Target, glutathione S-transferase from Monoraphidium neglectum: MKLYTNPLSRGQIVSWYLLELGVQAEEVILDFKAGEQKAPGYTDKFPFGQVPALEDGDLRLFESGAILLYLAERFPEASGVTTTEQRALAAQWVLFANATLSPAVFLESQRETQMPKVLGPLDKVLAGRDYLEGGKFGVADVAVSTCLGYIQMFLPHMDLSTWPNVVAYIDRISERPSYKATFGSPEVMNMAKEMTEKKAAAKE

Starting binder, a 116-residue nanobody: EVQLVESGGGLVQAGGSLRLFCAASGFIVRRYLMAWLRQAPGKRREWVALITFKGKIVYADSVKDRFTISRDNAKNTVSLQMNSLKPEDTAIYFCARVGMGEGDLWGQGTQVTVSS

Predicted complex (target, then binder):
Amino acid sequence: MKLYTNPLSRGQIVSWYLLELGVQAEEVILDFKAGEQKAPGYTDKFPFGQVPALEDGDLRLFESGAILLYLAERFPEASGVTTTEQRALAAQWVLFANATLSPAVFLESQRETQMPKVLGPLDKVLAGRDYLEGGKFGVADVAVSTCLGYIQMFLPHMDLSTWPNVVAYIDRISERPSYKATFGSPEVMNMAKEMTEKKAAAKE
Amino acid sequence: EVQLVESGGGLVQAGGSLRLFCAASGFIVRRYLMAWLRQAPGKRREWVALITFKGKIVYADSVKDRFTISRDNAKNTVSLQMNSLKPEDTAIYFCARVGMGEGDLWGQGTQVTVSS
């Protein structure tokens, strides 16, 4: 099993979930400055030239959400995803994270109107819950919490105090050692901070 | 049976040192993410140090350069060397195997008390 990734990319989401599952994969780090993600050797396998991408035998899979759902089904004892209903709920939250939550937060032109409409109900869902599904940490939490974690990385000035259950959820998930070793590592957080500061300086 | 047992806790004066040990049975520590966490009275449990199966080590900022996590594969143990101890390091220290597959596994904890 090979994971194609880069340290400051969505590949860290998959690295985190693999660590949570206790699954070893060969990590192939692509040099974005050298354009390796756009090189013929890579794009012959993954035509959109993006990371993360996964090889597992003959399977070639891209999209971080699809990779998460594949791994949850591939390792059902580790993930706890064993029934049709559990798969549906996992897919619901993964699609919510990537297709609903991410645009509501990160499309600047829509943020003011869409972010409260999404975070408000999410805050209510998280009231009295530590995790999104099944009362324990799962793939739904990986997808949703990493989307929220990008707020800390790329929108550090944003005040989330209006949504206290969302804040508590972020704080709870970010304390996981697996998170600190991968997606939320000091190394990744420092690189994200430097990139954000460079963008701010260029805008003046 | 799968379990973790911490040892090496005790009372020490500020500026002193302690070495904590975590003995694992029923699994091989090298195959998992292993961590030390601590919980002070009335506070949430917080992570302190971790070591991955590939040997990547990460420390919390509050203990960086003072604490050292290590793994002994022959003894199937994880240890935490704690130097330059401060009263704020007073806590119950837990060894953990972290992961979704059988749930997170925790030891009973060992008390560390740092007197001023």
């Amino acid at each position: 099993m090979k994971l194609y990734t880069n340290p400051l990319s969505r590949g860290q989401i998959v690295s985190w979930y693999l660590l949570e599952l206790g699954v070893q994969a060969e990590e192939v780090i692509l040099d974005f400055k050298a354009g390796e993600q756009k090189a013929p050797g890579y794009t012959d396998k993954f035509p959109f030239g993006q990371v993360p991408a996964l090889e597992d035998g003959d399977l070639r899979l891209f999209e971080s959400g699809a990779i998460l759902l594949y791994l949850a089904e591939r390792f059902p004892e580790a993930s706890g995803v064993t029934t049709t209903e559990q798969r549906a709920l996992a897919a619901q939250w993964v699609l919510f994270a990537n297709a609903t939550l991410s645009p509501a937060v990160f499309l600047e032109s829509q943020r003011e109107t869409q972010m409260p409409k999404v975070l408000g109900p999410l805050d209510k869902v998280l009231a009295g819950r530590d995790y999104l599904e099944g009362g324990k940490f799962g793939v739904a939490d990986v997808a949703v919490s990493t989307c929220l974690g990008y707020i800390q990385m790329f929108l550090p000035h944003m005040d989330l105090s209006t949504w206290p259950n969302v804040v508590a959820y972020i704080d709870r998930i970010s304390e996981r050692p697996s998170y600190k070793a991968t997606f939320g590592s000091p190394e990744v957080m420092n690189m994200a901070k430097e990139m954000t500061e460079k963008k701010a300086a260029a805008k003046e | 049976e799968v379990q973790l047992v911490e040892s090496g806790g005790g009372l020490v004066q500020a500026g002193g040192s302690l070495r904590l040990f975590c003995a694992a049975s029923g699994f091989i520590v090298r195959r998992y993410l292993m961590a030390w966490l601590r919980q002070a009275p009335g506070k949430r449990r917080e992570w302190v140090a971790l070591i991955t199966f590939k040997g990547k080590i990460v420390y919390a900022d509050s203990v960086k350069d003072r604490f050292t996590i290590s793994r002994d594969n022959a003894k199937n143990t994880v240890s935490l060397q704690m130097n330059s101890l401060k009263p704020e390091d007073t806590a119950i220290y837990f060894c953990a195997r972290v992961g979704m597959g059988e749930g997170d596994l925790w030891g009973q904890g060992t008390q560390v008390t740092v007197s001023s």

Numbering is sequential along each chain, with no antibody scheme. All complexes here are modeled, and the binding outcomes are predictions drawn from them. The site joins the target's helix-and-loop stretch from Tyr17 to Glu27 with its Arg176 to Glu187 region. Binder Leu33, Ala35, Leu50 and Val98 gather around target Pro177, while binder Met100 lies against target Tyr17, Glu20, Phe137 and Gly138. Each mutant is compared with the parent sequence, the best design up to that point.

The first change is Gly99Leu in CDR3, where glycine grazes target Glu20. With this change, predicted binding goes down, and the parent stays. The mutant has no reliable pose, so contacts cannot explain the loss.

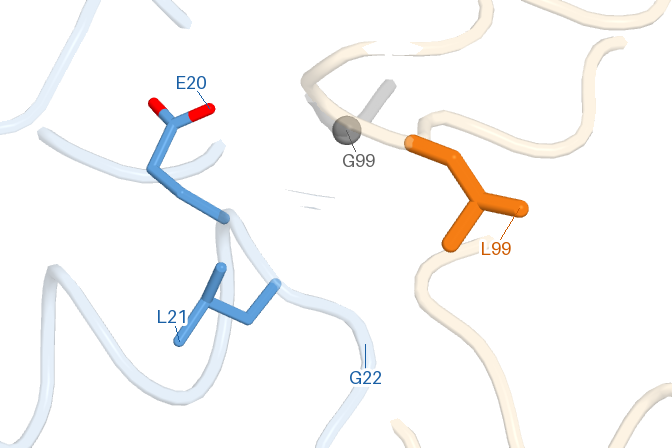
Gly99Leu near target Glu20, Leu21 and Gly22, with the old side chain gray, the new one orange and target residues blue. Here and below, any dashes link polar atoms that lie close in one sampled model; the text goes by what most predictions agree on, which may be fewer bonds.

Next comes Ile28Thr/Phe53Asn/Lys54Gln. Ile28 in CDR1 has no steady contact; in CDR2, Phe53 rests on target Leu19 and Gln24, and Lys54 brushes target Ala25 and Glu27. Our model suggests that the set enhances recognition, and it becomes the parent. Thr28 stays free, Asn53 keeps only light contact, and Gln54 hydrogen-bonds to the target's Ala25 backbone. Small amides may suit this polar edge, though no single change can take the credit.

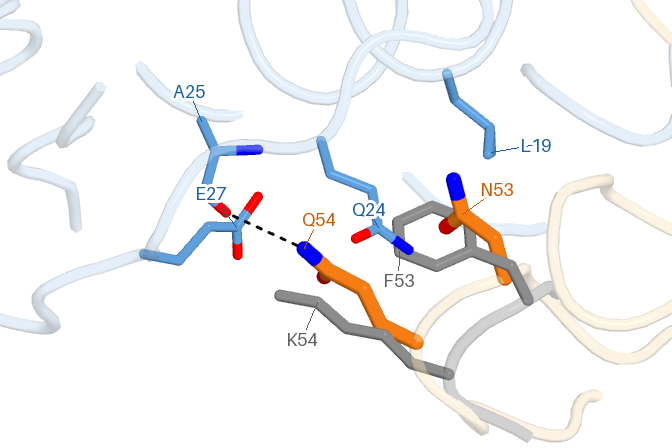
Phe53Asn/Lys54Gln beside target Leu19, Gln24, Ala25 and Glu27.

Flagging Asp104Trp, at a CDR3 aspartate that forms a salt bridge with target Arg176: probably far looser than the parent. No dependable pose emerges. Trading a small charge partner for a bulky ring plausibly costs both pairing and fit.

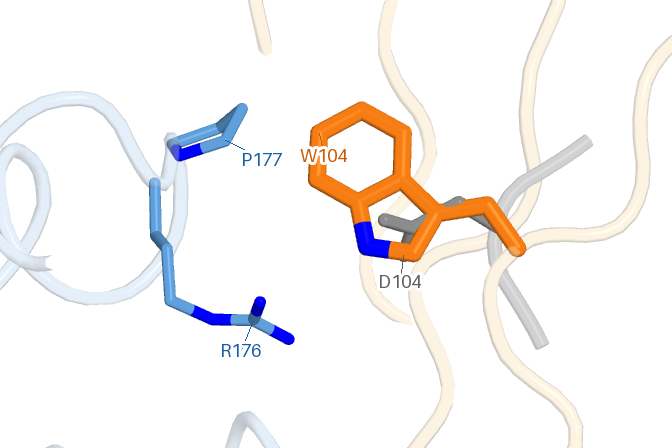
Asp104Trp beside target Arg176 and Pro177.

Gly99Leu/Gly103Asn/Asp104Tyr alters three CDR3 residues: Gly99 skims target Glu20, Gly103 has no lasting contact, and Asp104 pairs with target Arg176. Make all three and predicted binding falls sharply. The pose is again uncertain. An aromatic at 104 is a suspect, as before, but the effects cannot be separated.

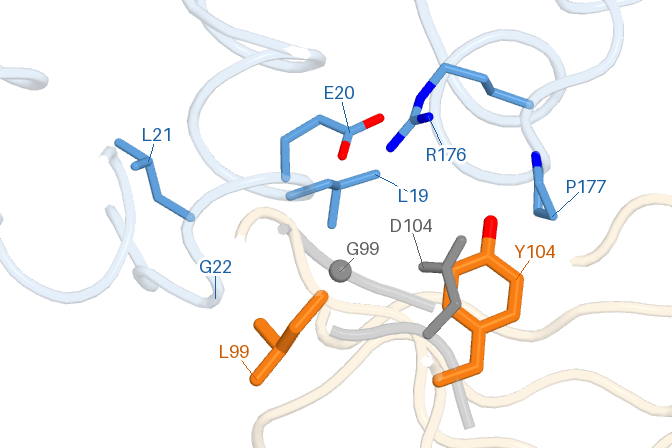
Gly99Leu and Asp104Tyr near target Leu19 to Gly22, Arg176 and Pro177.

In Arg30Ser/Arg31Asn/Gly99Leu, the two CDR1 arginines have no steady partners and Gly99 only grazes target Glu20. The model suggests improved recognition, and all three changes are carried forward. Asn31 hydrogen-bonds to target Gln24, which Ser30 brushes, and Leu99 lightly touches target Leu19 to Gly22 and Arg176. Binder Tyr32 gains target Gly22, and binder Met100 gains Ser79 while losing Gly138.

Binder Ala35 leaves target Pro177, and the binder's Asp104 salt bridge disappears, so that bridge seems dispensable here. Leucine at 99 fared poorly alone in the starting binder, which suggests that its value depends on the surrounding loops.

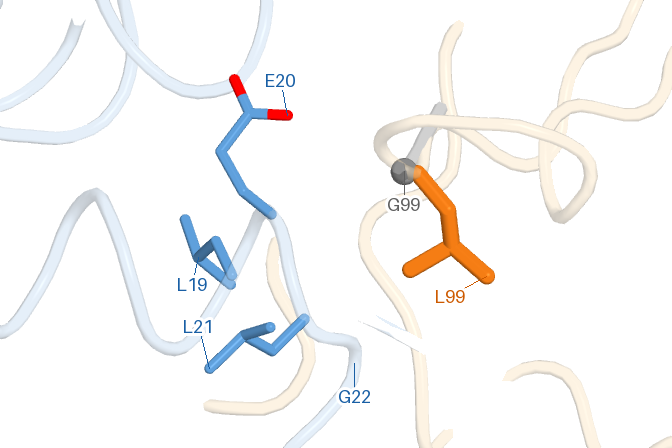
Gly99Leu against target Leu19, Glu20, Leu21 and Gly22.

Flagging Leu99Arg, which replaces that lightly touching leucine: probably much looser than the parent. Arginine packs against target Leu21, Gly22 and Ala78, and binder Gly101 gains a backbone hydrogen bond to target Glu20. However, binder Asn31, Tyr32 and Leu50 lose contacts with target Gln24, Gly22 and Ala181, respectively. The long, charged side chain may settle in at the expense of CDR1.

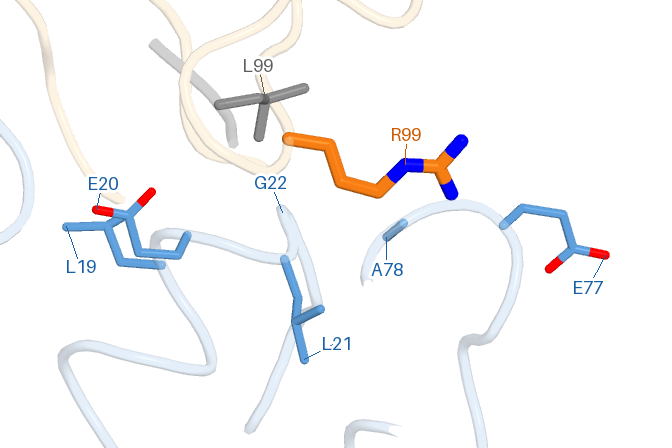
Leu99Arg among target Leu19 to Gly22, Glu77 and Ala78.

Gly103Asn now comes alone, at a CDR3 position without steady contact. Predicted binding goes up, and the mutant becomes the parent. Asn103 just reaches target Glu77 and Ala78, while binder Leu33 loses its packing on target Leu19. These contacts explain little; replacing glycine may steady the loop.

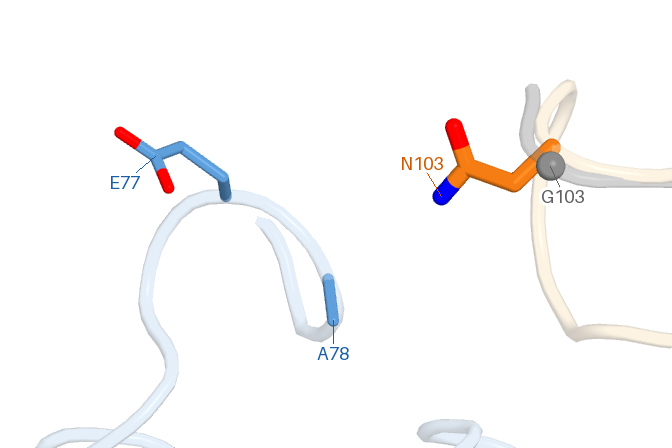
Gly103Asn near target Glu77 and Ala78.

Val98Ile enlarges a CDR3 side chain resting on target Pro177. Our model suggests stronger recognition, so isoleucine is kept. It still meets Pro177, and target Gln24 gains hydrogen bonds to the binder's Asn31 backbone and to binder Asn53. The extra carbon probably fills space against the proline ring and may seat the other loops better.

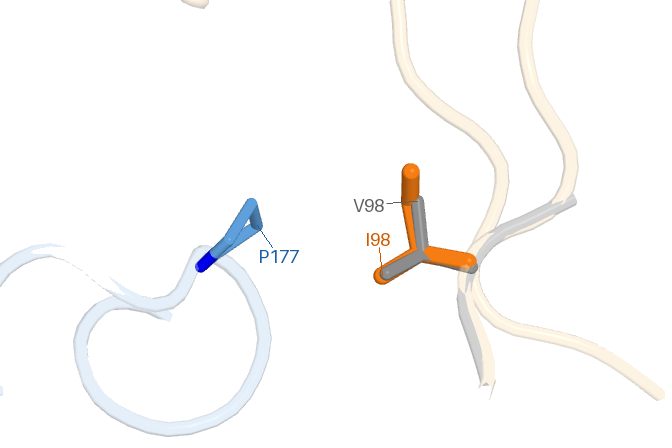
Val98Ile against target Pro177.

Tyr32Lys/Leu33Gln/Leu50Phe changes Tyr32, on target Gly22; Leu33, on target Pro177 and Ser178; and CDR2's Leu50, also on Pro177. This mutant is flagged as probably far looser than the parent. The pose shifts: Lys32 has no steady contact, Gln33 turns to target Leu19 and bonds to its backbone, and Phe50 stays on Pro177. Binder Asn31 loses its hold on target Gln24. Disturbing the nonpolar cluster around the proline is a likely cause, though the three changes share the blame.

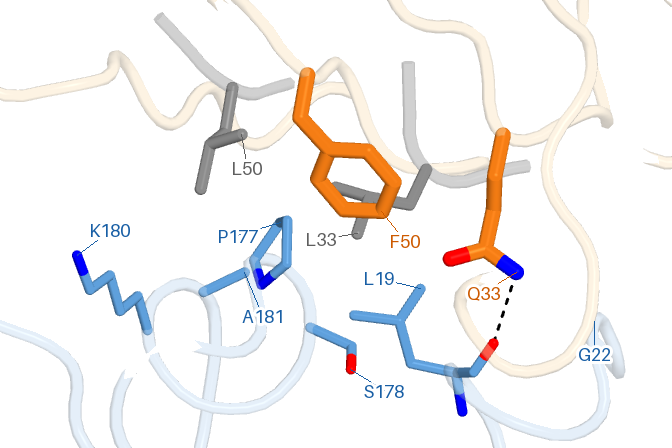
Leu33Gln/Leu50Phe near target Leu19, Gly22, Pro177, Ser178, Lys180 and Ala181.

Leu99Gln puts an amide where leucine brushes target Leu19 to Gly22. Make this change and computed binding drops steeply, with no trustworthy pose. Together with the arginine result, this suggests that the position prefers a nonpolar side chain in this parent, however light its contacts.

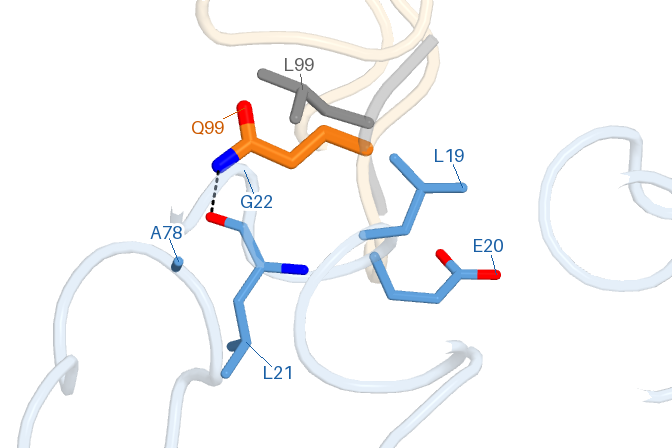
Leu99Gln near target Leu19 to Gly22 and Ala78.

Leu33Ser shortens the CDR1 residue lying on target Pro177 and Ser178. The model suggests that this severely hinders recognition, and it finds no convincing pose. Serine is probably too small and polar to cover the proline as leucine does.

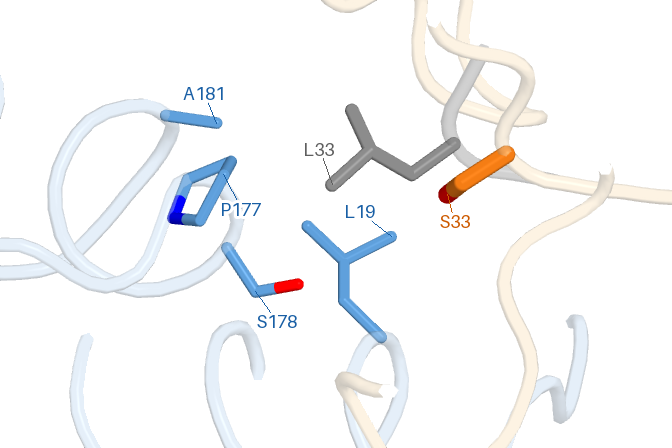
Leu33Ser near target Leu19, Pro177, Ser178 and Ala181.

Flagging Leu50Phe on its own, at the CDR2 leucine on target Pro177: probably much looser than the parent. Phenylalanine keeps Pro177 and adds target Lys180 and Ala181, so the contacts do not explain the loss. A rigid ring may crowd a space that leucine fits.

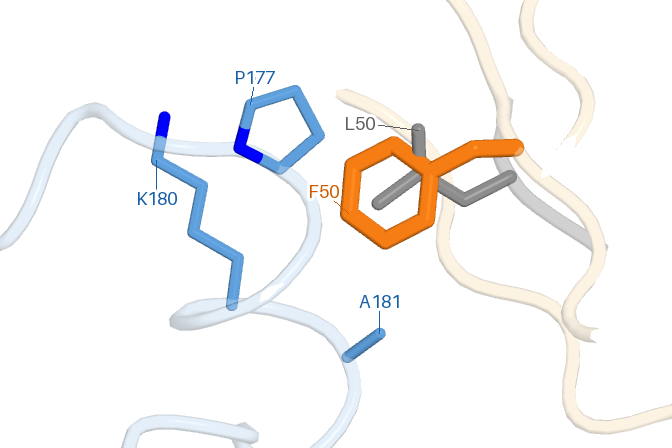
Leu50Phe against target Pro177, Lys180 and Ala181.

Tyr32Phe/Leu33Lys/Asn53Leu alters Tyr32 on target Gly22, Leu33 on target Pro177 and Ser178, and Asn53, which hydrogen-bonds to target Gln24. With these changes, predicted binding goes far down and no pose is reliable. Lysine would put charge in the nonpolar cluster, and leucine cannot make the asparagine's side-chain hydrogen bonds; either could contribute.

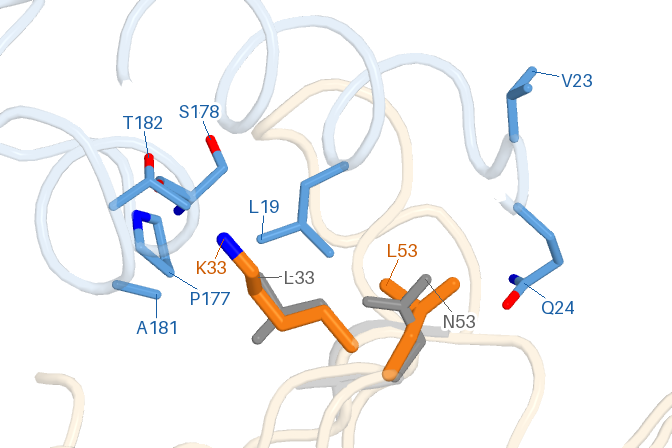
Leu33Lys/Asn53Leu laid onto the parent's pose, near target Leu19, Gln24, Pro177 and Ser178.

Val58Asp places an acid in CDR2 where valine meets target Pro186. Our model suggests much poorer recognition. Aspartate still touches Pro186, but binder Asn31 and Asn53 lose hydrogen bonds to target Gln24, and binder Gln54 leaves target Glu27. A carboxylate is likely a poor partner for the proline ring, and the disturbance seems to spread across the interface.

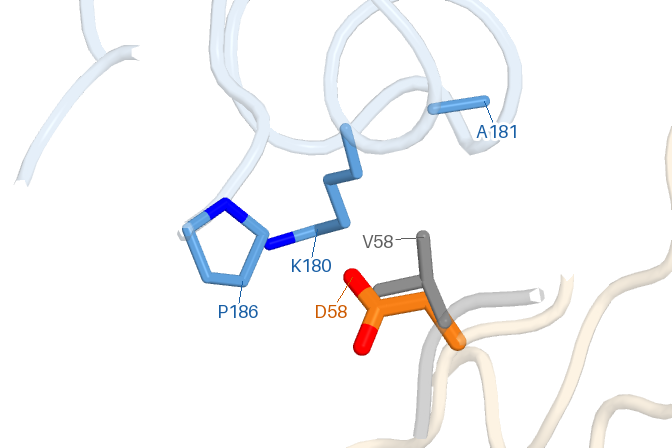
Val58Asp near target Lys180, Ala181 and Pro186.

Lys56His replaces a CDR2 lysine that hydrogen-bonds to target Ser185 and the Ala181 backbone and forms a salt bridge with target Glu187. It is flagged as probably far looser than the parent. Histidine only grazes those residues, and the hydrogen bonds around target Gln24 rearrange. Shorter and mostly neutral, it presumably lacks the reach and charge this spot favors.

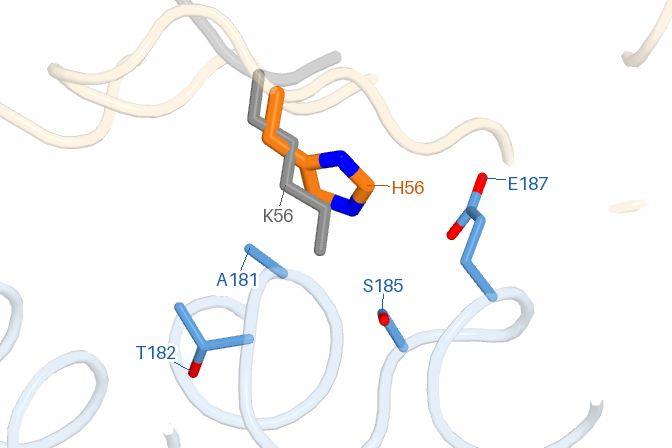
Lys56His near target Ala181, Thr182, Ser185 and Glu187.

Val58Leu tries a larger nonpolar residue for the valine on target Pro186. Predicted binding goes down, though less than with aspartate. Leucine keeps Pro186 and adds target Lys180, while binder Leu50 gains target Ala181. The added contacts do not account for the decline; valine's compact shape may simply fit better.

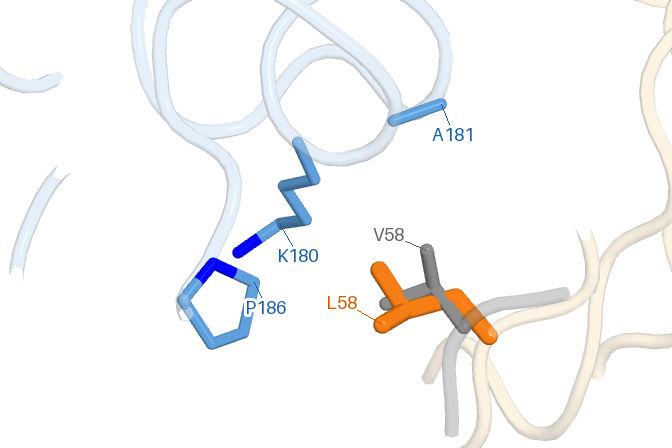
Val58Leu near target Lys180, Ala181 and Pro186.

Ile98Leu moves the branch point of the side chain on target Pro177. The model suggests that this enhances recognition, and the change is kept. Leucine has the same partner, so any advantage probably lies in a closer match to the ring's shape.

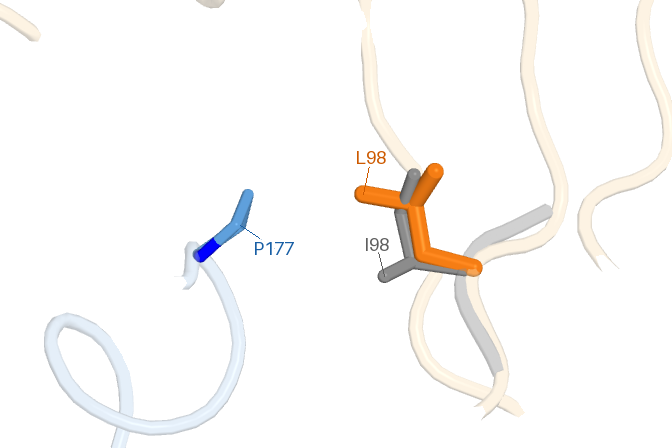
Ile98Leu against target Pro177.

This mutant is the best overall, with a confidently modeled interface and far better predicted binding than the start. It carries Ile28Thr/Arg30Ser/Arg31Asn/Phe53Asn/Lys54Gln/Val98Leu/Gly99Leu/Gly103Asn.

Final sequence: EVQLVESGGGLVQAGGSLRLFCAASGFTVSNYLMAWLRQAPGKRREWVALITNQGKIVYADSVKDRFTISRDNAKNTVSLQMNSLKPEDTAIYFCARLLMGENDLWGQGTQVTVSS

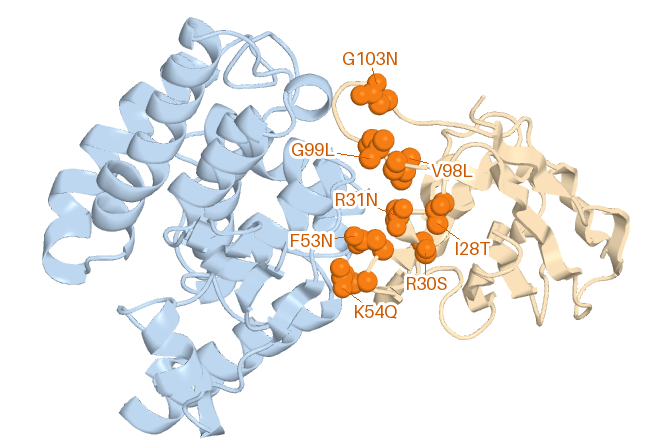
The final complex, with the target pale blue, the binder pale orange and side chains that differ from the start as orange spheres.

The predictions favor a fitted nonpolar cluster around target Pro177, made of binder Leu33, Leu50, Leu98 and framework Trp47, with a compact Val58 on target Pro186. At the other edge, they favor binder amides at 31, 53 and 54 for hydrogen bonds to target Gln24 and the Ala25 backbone, alongside binder Tyr32 on target Gly22. Binder Met100, never varied, packs among target Tyr17, Glu20, Leu21, Ser79 and Phe137 and bonds through its backbone to Glu20. With these loops, the binder does best with leucine at 99, asparagine at 103 and lysine at 56, although none is among the final model's firm contacts.

The predictions disfavor polar or charged replacements at binder positions 33 and 99, phenylalanine at 50, histidine at 56, an acid or extra bulk at 58, and aromatics at 104. On this target, touching more residues appears to matter less than fitting the prolines while preserving the hydrogen bonds to Gln24.